Researcher: The target is an AlpA family transcriptional regulator from an unclassified Variovorax, possibly just one domain of it.

Its sequence is: MKNAVNATSEPLKQYPAGALLRVKDICGDRKHGKPGLLPIVSRTWLKWVEEGRVPKGILLGARTRVWPVEQVLAVRKGLAEGLSN

The starting antibody Fv, numbered sequentially along each chain, is: VH: DVQLQESGPSLVKPSQTLSLTCSVTGDSVTSDNYSWIRKFPGNRLEYMGYVTFLGRVSYNPSLKSRISITRDTSKNQYYLDLNSVTTEDTATYYCANTEDDYWGQGTLVTVSA VL: DIVLTQSPATLSVTPGNSVSLSCRASQSVYFALHWYQQKSHESPRLLIKFISTRHSGIPSRFSGSGSGTDFTLSINSVETEDFGMYFCQQTFHSPFTFGGGTKLEIK

Predicted complex (target, then binder):
Amino acid sequence: MKNAVNATSEPLKQYPAGALLRVKDICGDRKHGKPGLLPIVSRTWLKWVEEGRVPKGILLGARTRVWPVEQVLAVRKGLAEGLSN
Amino acid sequence: DVQLQESGPSLVKPSQTLSLTCSVTGDSVTSDNYSWIRKFPGNRLEYMGYVTFLGRVSYNPSLKSRISITRDTSKNQYYLDLNSVTTEDTATYYCANTEDDYWGQGTLVTVSA
Amino acid sequence: DIVLTQSPATLSVTPGNSVSLSCRASQSVYFALHWYQQKSHESPRLLIKFISTRHSGIPSRFSGSGSGTDFTLSINSVETEDFGMYFCQQTFHSPFTFGGGTKLEIK
Repeated sequence: MKNAVNATSEPLKQYPAGALLRVKDICGDRKHGKPGLLPIVSRTWLKWVEEGRVPKGILLGARTRVWPVEQVLAVRKGLAEGLSN
Repeated sequence: DVQLQESGPSLVKPSQTLSLTCSVTGDSVTSDNYSWIRKFPGNRLEYMGYVTFLGRVSYNPSLKSRISITRDTSKNQYYLDLNSVTTEDTATYYCANTEDDYWGQGTLVTVSA
Repeated sequence: DIVLTQSPATLSVTPGNSVSLSCRASQSVYFALHWYQQKSHESPRLLIKFISTRHSGIPSRFSGSGSGTDFTLSINSVETEDFGMYFCQQTFHSPFTFGGGTKLEIK
């Protein structure tokens, strides 16, 4: 079992530095086969945003909210570290 | 250029209701979360509660039976009501959008007979 | 409620020296830990949000680090305008809570 290249091992590399992500990028879109960066549904992410538990992101135009990929990965790291307690 | 300004009485008698207004300019009170925070003598800060951009409220359980936060979107204001005050409620009261770092100047409210 | 314990309570420092302020949470607050400065007769000022992100306009001599329950605010080469109170805050668990503060004063 020495497959150094695995399709599942590359989700961290699908975004260039500074990419701005929408909720579907963060949480995925199962209907369209899009994997997410976090193992949570969009409703949970948006609830956390409303409650101030995660960064609120950047509003582009009137109704599009985005987050820098680095910010989303920092949230993921923090969640993983908290769960290992 | 967002500005917040507290207004209301500086002296309230015990058992009365403390009512404060926060006036918001430069942003809509419906576009972000807005909070009430107080600082007691001795530099202790307490997060009292907030109203979200969707209009939902969350209160510190220690104040739950006494606190009400409301807003008036036509005036672009939100409000704090704290019922049945005692001298322990003497503090400097701030309205704030803490994530974006917008704070009112603070208003000292003294509860005294 | 999540208790945030800040230490030391008072930190005396000569301008130009560097300091570290500690904030310890009674349980994990994950990444939702923020730092504020408050000078006498002023409103609080956000320094660092979400552990390590400096707020806009905050000098680079301020930095934050930590994870889970243990967090540090570092100030390299303290300047005279840095003296005042410093508070940590968590915003993951309801109710949101503040630490008891660290007073930074001239030695």

Modeller: None of these binders has been made or tested, so all structures and binding effects are predictions.

Researcher: What happens with VH F to Y at position 53 and R to V at 56, plus VL Y to H at 30 and H to R at 93?

Modeller: Computed binding goes down sharply. The variant has no reliable pose, so its contacts are unknown. Valine cannot make VH R56's salt bridge to target E50, and histidine offers target L79 a more polar partner than VL Y30 does. Either could contribute.

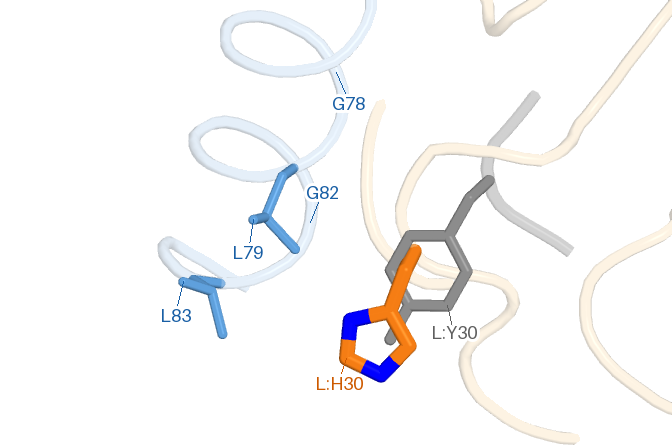
VL Y to H at position 30 near target G78, L79, G82 and L83, with the old side chain gray, the new one orange and the target blue. Each close-up shows one of several predicted models, with close polar atoms joined by dashes; the text follows the consensus of the predictions, so the two can differ.

Researcher: How about VH F to V at position 53, R to N at 56 and E to K at 99, with VL S to G at 94?

Modeller: The calculation strongly disfavors it, and no placement is trustworthy. The VH R56 salt bridge is again forfeited. VH E99 lies against target K56 and hydrogen-bonds to its backbone, so a lysine there plausibly adds repulsion.

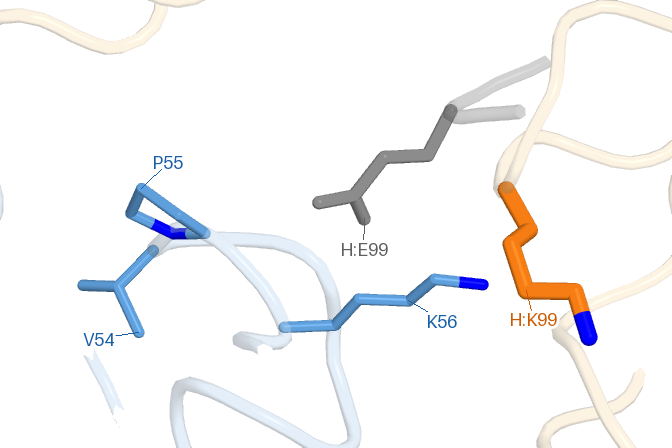
VH E to K at position 99, overlaid on the earlier design's pose, with target V54, P55 and K56.

Researcher: Take VH L to I at position 54, with VL Y to N at 30, S to R at 94 and F to L at 96.

Modeller: Computed binding is about unchanged, so the start remains the working design. VH I54 rests against target E50 as leucine does. VL R94 gains a salt bridge to target E51, but VL N30 trades target L79 and G82 for G78, and VL L96 loses a faint touch on E51. Gains and losses may cancel.

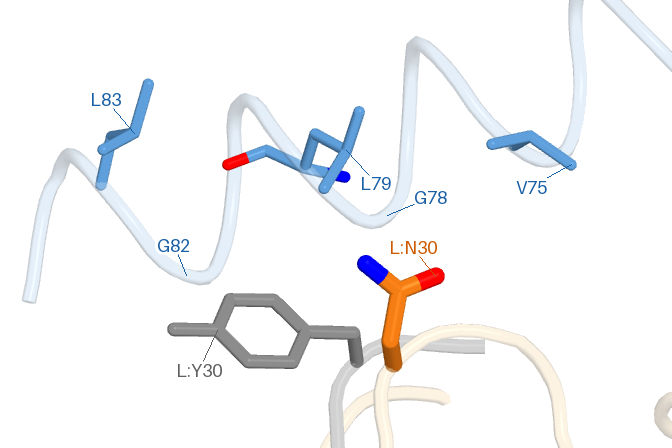
VL Y to N at position 30, with target V75, G78, L79, G82 and L83.

Researcher: What about VH T to I at position 52, with VL A to L at 32, F to W at 92 and H to W at 93?

Modeller: This is expected to hurt badly, and the pose is uncertain. Isoleucine lacks the hydroxyl that VH T52 can offer target E50. VL A32 and F92 both adjoin target R53, so enlarging them may crowd it.

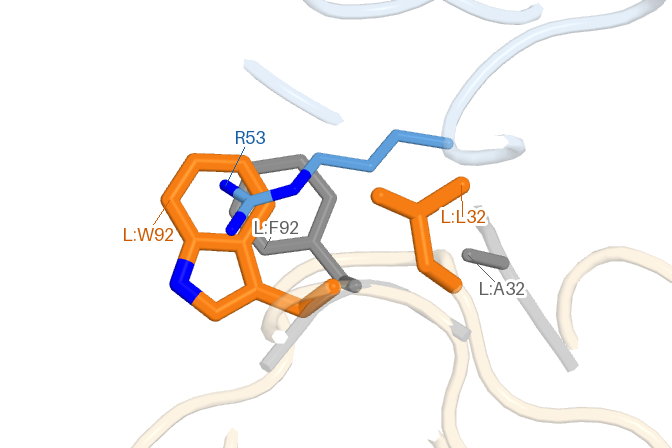
VL F to W at position 92 and A to L at 32, with target R53.

Researcher: And VL S to Q at position 28 with F to Y at 92?

Modeller: The modelled interface deteriorates, with no dependable pose. VL S28 only grazes target G82, whereas VL F92 lies against target R53 and hydrogen-bonds to it through its own backbone. Tyrosine could keep both interactions, so the contacts leave this unexplained.

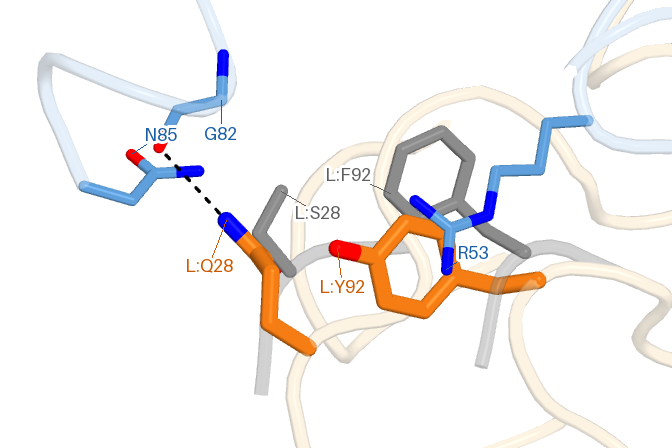
VL F to Y at position 92 and S to Q at 28, with target R53, G82 and N85.

Researcher: Consider VH S to V at position 58 and E to Q at 99, with VL F to Y at 31 and T to S at 91.

Modeller: Computed binding goes up, and this becomes the working design. VL Y31 keeps target V75 but exchanges V54, G78 and L79 for P55 and A74. VL S91 retains the hydrogen bond to target G52's backbone. VH Q99 loosens its hold on target K56, and position 58 stays out of contact. Meanwhile VH Y50 settles against target E51, and VL F92 against target W48. A better overall seating may be responsible, but no mutation can be singled out.

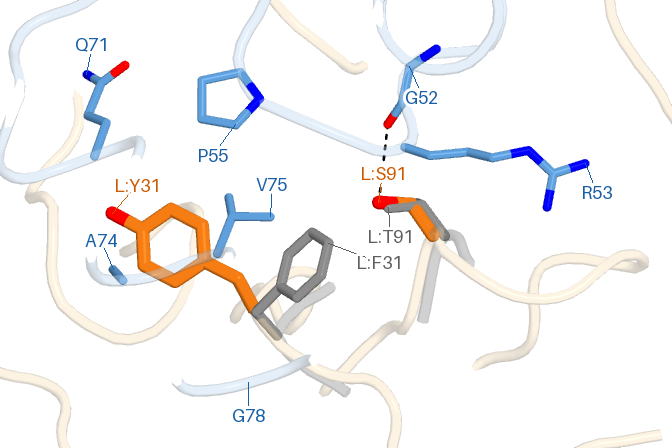
VL F to Y at position 31 and T to S at 91, with target G52, R53, P55, Q71, A74, V75 and G78.

Researcher: From there, what about VH N to Y at position 33, L to Y at 54 and R to H at 56, with VL F to Y at 92?

Modeller: The modelled interface deteriorates greatly. VH Y33 hydrogen-bonds to the backbone of target V49 and G52 instead of E50, and VH Y54 still touches E50. But VH H56 makes only a hydrogen bond to E50, where arginine forms salt bridges with E50 and E51. VL Y92 loses target W48, and VL S67 its hydrogen bond to target E81. The new contacts apparently cannot compensate.

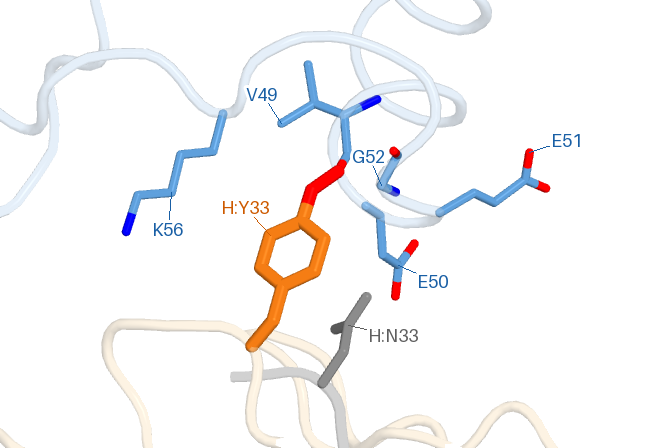
VH N to Y at position 33, with target V49, E50, E51, G52 and K56.

Researcher: How does VH T to L at position 52 fare with VL A to F at 32?

Modeller: It is heavily disfavored by the calculation, which finds no convincing pose. Leucine cannot reproduce VH T52's hydrogen bond to target E50, and phenylalanine may be too bulky beside target R53.

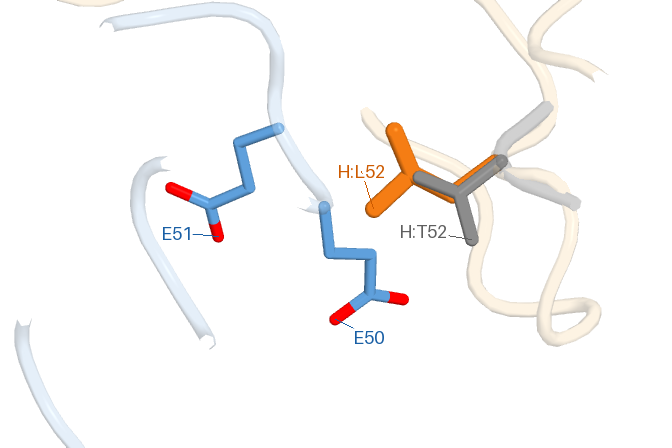
VH T to L at position 52, overlaid on the earlier design's pose, with target E50 and E51.

Researcher: And VL A to H at position 32 with S to E at 91?

Modeller: Computed binding goes down steeply, and the placement is unresolved. These small residues sit by target R53 and G52, with VL S91 bonding to G52's backbone. I infer there is little room, and a carboxylate would also be a poor partner for a backbone carbonyl.

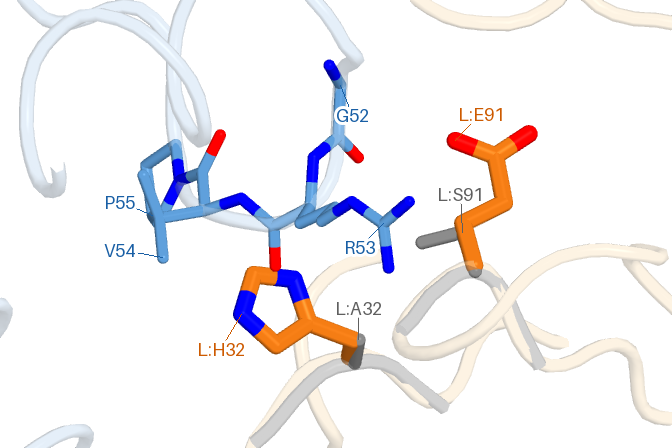
VL S to E at position 91 and A to H at 32, overlaid on the earlier design's pose, with target G52, R53, V54 and P55.

Researcher: What about VH T to S at position 52, with VL Y to F at 30, Y to F at 31 and R to L at 54?

Modeller: These mutations are expected to hurt. VH S52 keeps its hydrogen bond to target E50, and VL position 54 remains off the interface. However, VL F30 loses target G78 and L79, and VL F31 loses target A74. VH Y50 releases target E51 and VL S67 releases target E81, which seems to outweigh VH Q99's renewed grip on target K56.

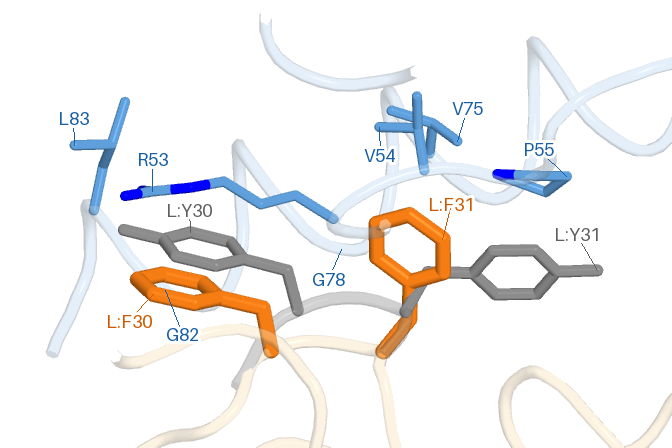
VL Y to F at positions 31 and 30, with target R53, V54, P55, V75, G78, G82 and L83.

Researcher: Suppose VL takes Y to H at position 30 and S to Y at 91.

Modeller: The calculation disfavors that by a wide margin and yields no credible pose. Histidine may suit the nonpolar patch at target G78, L79 and G82 poorly, while tyrosine may not fit where serine approaches target G52.

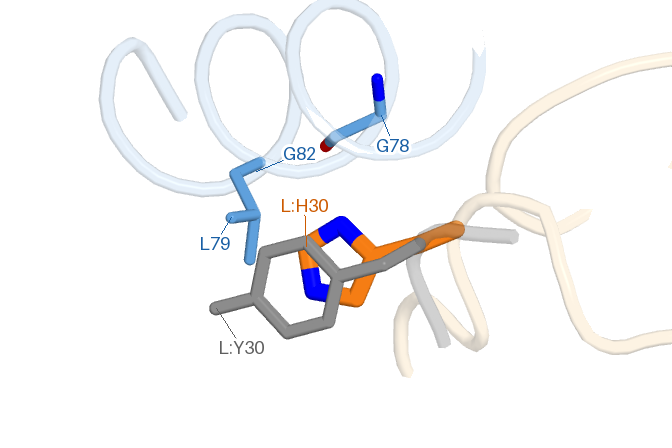
VL Y to H at position 30, with target G78, L79 and G82.

Researcher: What of VH T to A at position 52 and F to H at 53, with VL Y to R at 31 and F to M at 92?

Modeller: Computed binding goes down. VH A52 loses the hydrogen bond to target E50, VH H53 and L54 leave that residue, and VH Y50 leaves target E51. VL R31 keeps only target A74, and VL M92 gives up target W48 and the hydrogen bond to R53. Extra packing by VL F50 and S91 around target G52 apparently falls short.

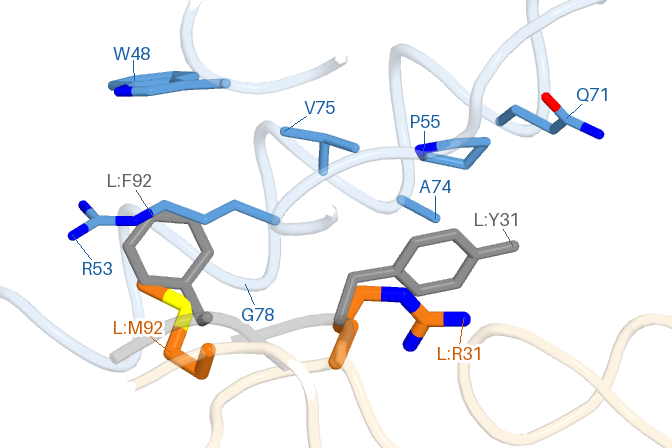
VL Y to R at position 31 and F to M at 92, with target W48, R53, P55, Q71, A74, V75 and G78.

Researcher: How about VH L to A at position 54 and VL F to Y at 50?

Modeller: The modelled interface holds roughly steady, and the working design stays. VL Y50 keeps the ring against target V54 and P55 and adds a hydrogen bond to V54's backbone, while VH A54 only brushes target E50. The effects may offset, or both may be small.

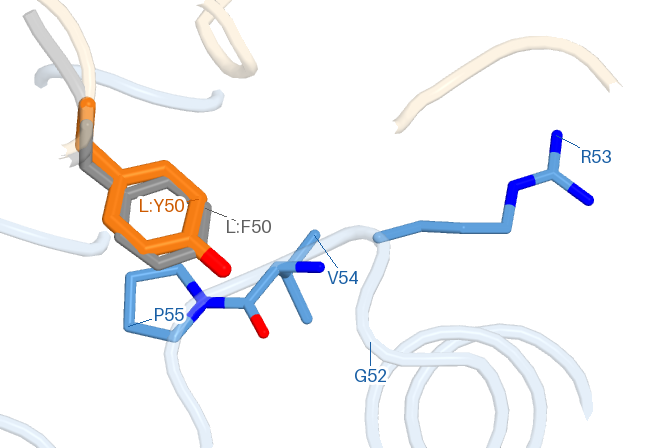
VL F to Y at position 50, with target G52, R53, V54 and P55.

Researcher: And VH F to R at position 53 with VL Y to I at 30?

Modeller: The modelled interface improves greatly, making this the working design. VL I30 keeps target G78 and L79 and reaches V75 instead of G82; a compact, branched side chain plausibly nestles better against that nonpolar helix face. VL G68's backbone gains a hydrogen bond to target E81, and VH Q99 rests against target K56. VH R53 loses phenylalanine's contact with target E50, though its charge might still suit that acidic neighborhood. The credit belongs to the pair.

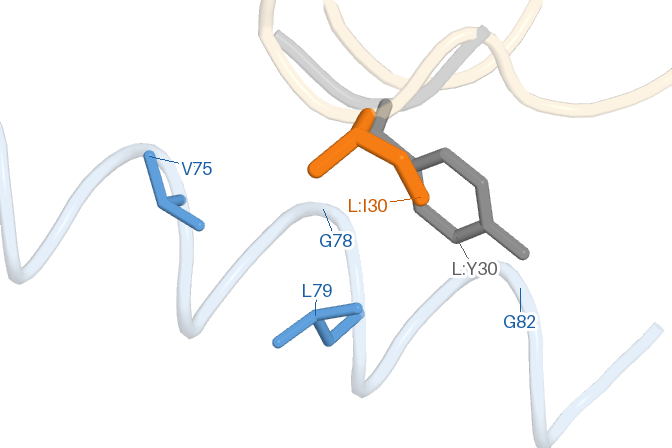
VL Y to I at position 30, with target V75, G78, L79 and G82.

Researcher: On that background, what about VH N to T at position 33, Y to H at 50 and L to I at 54, with VL F to L at 50?

Modeller: This is expected to hurt severely, and no pose is reliable. VH N33 and Y50 hydrogen-bond to the backbone of target E50 and E51, which shorter side chains may not reach. VL position 50 also loses the ring covering target V54 and P55.

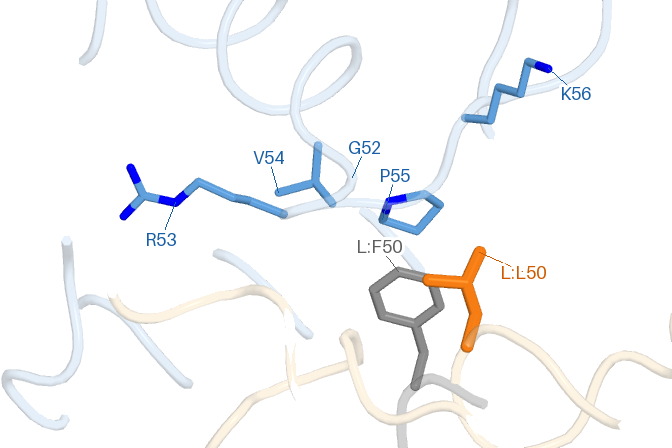
VL F to L at position 50, with target G52, R53, V54, P55 and K56.

Researcher: And VH T to S at position 52 with VL F to Y at 50?

Modeller: The calculation disfavors it. VL Y50 adds hydrogen bonds to the backbone of target G52 and V54, but VH S52 loses target E50. VH R53 takes over the E50 salt bridge from VH R56, and VH Y50 leaves target E51. That last loss accompanies every smaller residue at VH position 52, suggesting threonine steadies this region.

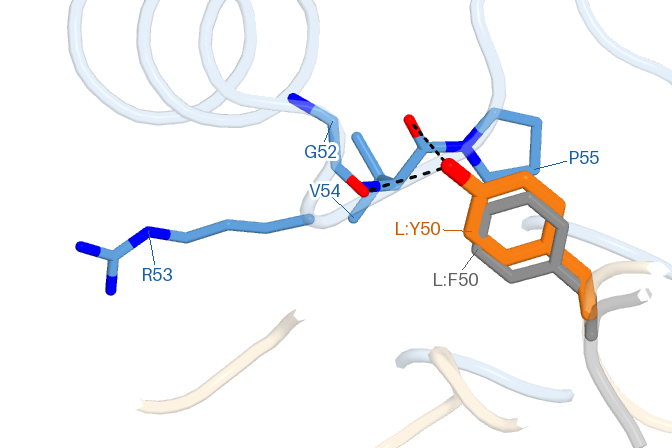
VL F to Y at position 50, with target G52, R53, V54 and P55.

Researcher: Which design comes out best?

Modeller: The one carrying VH R53, V58 and Q99 with VL I30, Y31 and S91. Its predicted binding is far better than the start's, and its interface is confidently modelled.

Its sequence is: VH: DVQLQESGPSLVKPSQTLSLTCSVTGDSVTSDNYSWIRKFPGNRLEYMGYVTRLGRVVYNPSLKSRISITRDTSKNQYYLDLNSVTTEDTATYYCANTQDDYWGQGTLVTVSA VL: DIVLTQSPATLSVTPGNSVSLSCRASQSVIYALHWYQQKSHESPRLLIKFISTRHSGIPSRFSGSGSGTDFTLSINSVETEDFGMYFCQQSFHSPFTFGGGTKLEIK

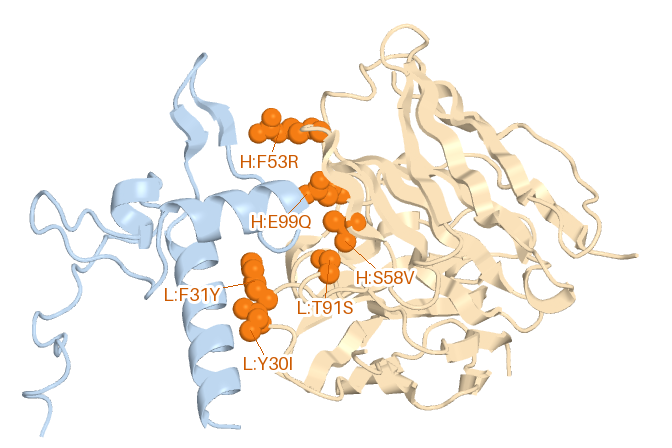
The whole final complex, with the target pale blue, the binder pale orange and side chains that differ from the start as orange spheres.

Researcher: What does this target want from a binder?

Modeller: The predictions favor hydrogen-bonding and positive partners for target E50 and E51, supplied by VH N33, Y50, T52 and R56, and acidic partners for target K56, supplied by VH D32 and D100. Target G52 and R53 suit a small hydroxyl residue at VL 91 and phenylalanine at VL 92, which also covers target W48. Target V54 and P55 take an aromatic ring at VL 50, while the helix from target Q71 to L79 suits VL Y31 and the aliphatic VL I30.

The predictions argue against bulk at VL 32 or 91, lysine at VH 99, and replacing VH T52, VH R56 or VL F92. Those mutations always come in combinations, so each warning is an inference.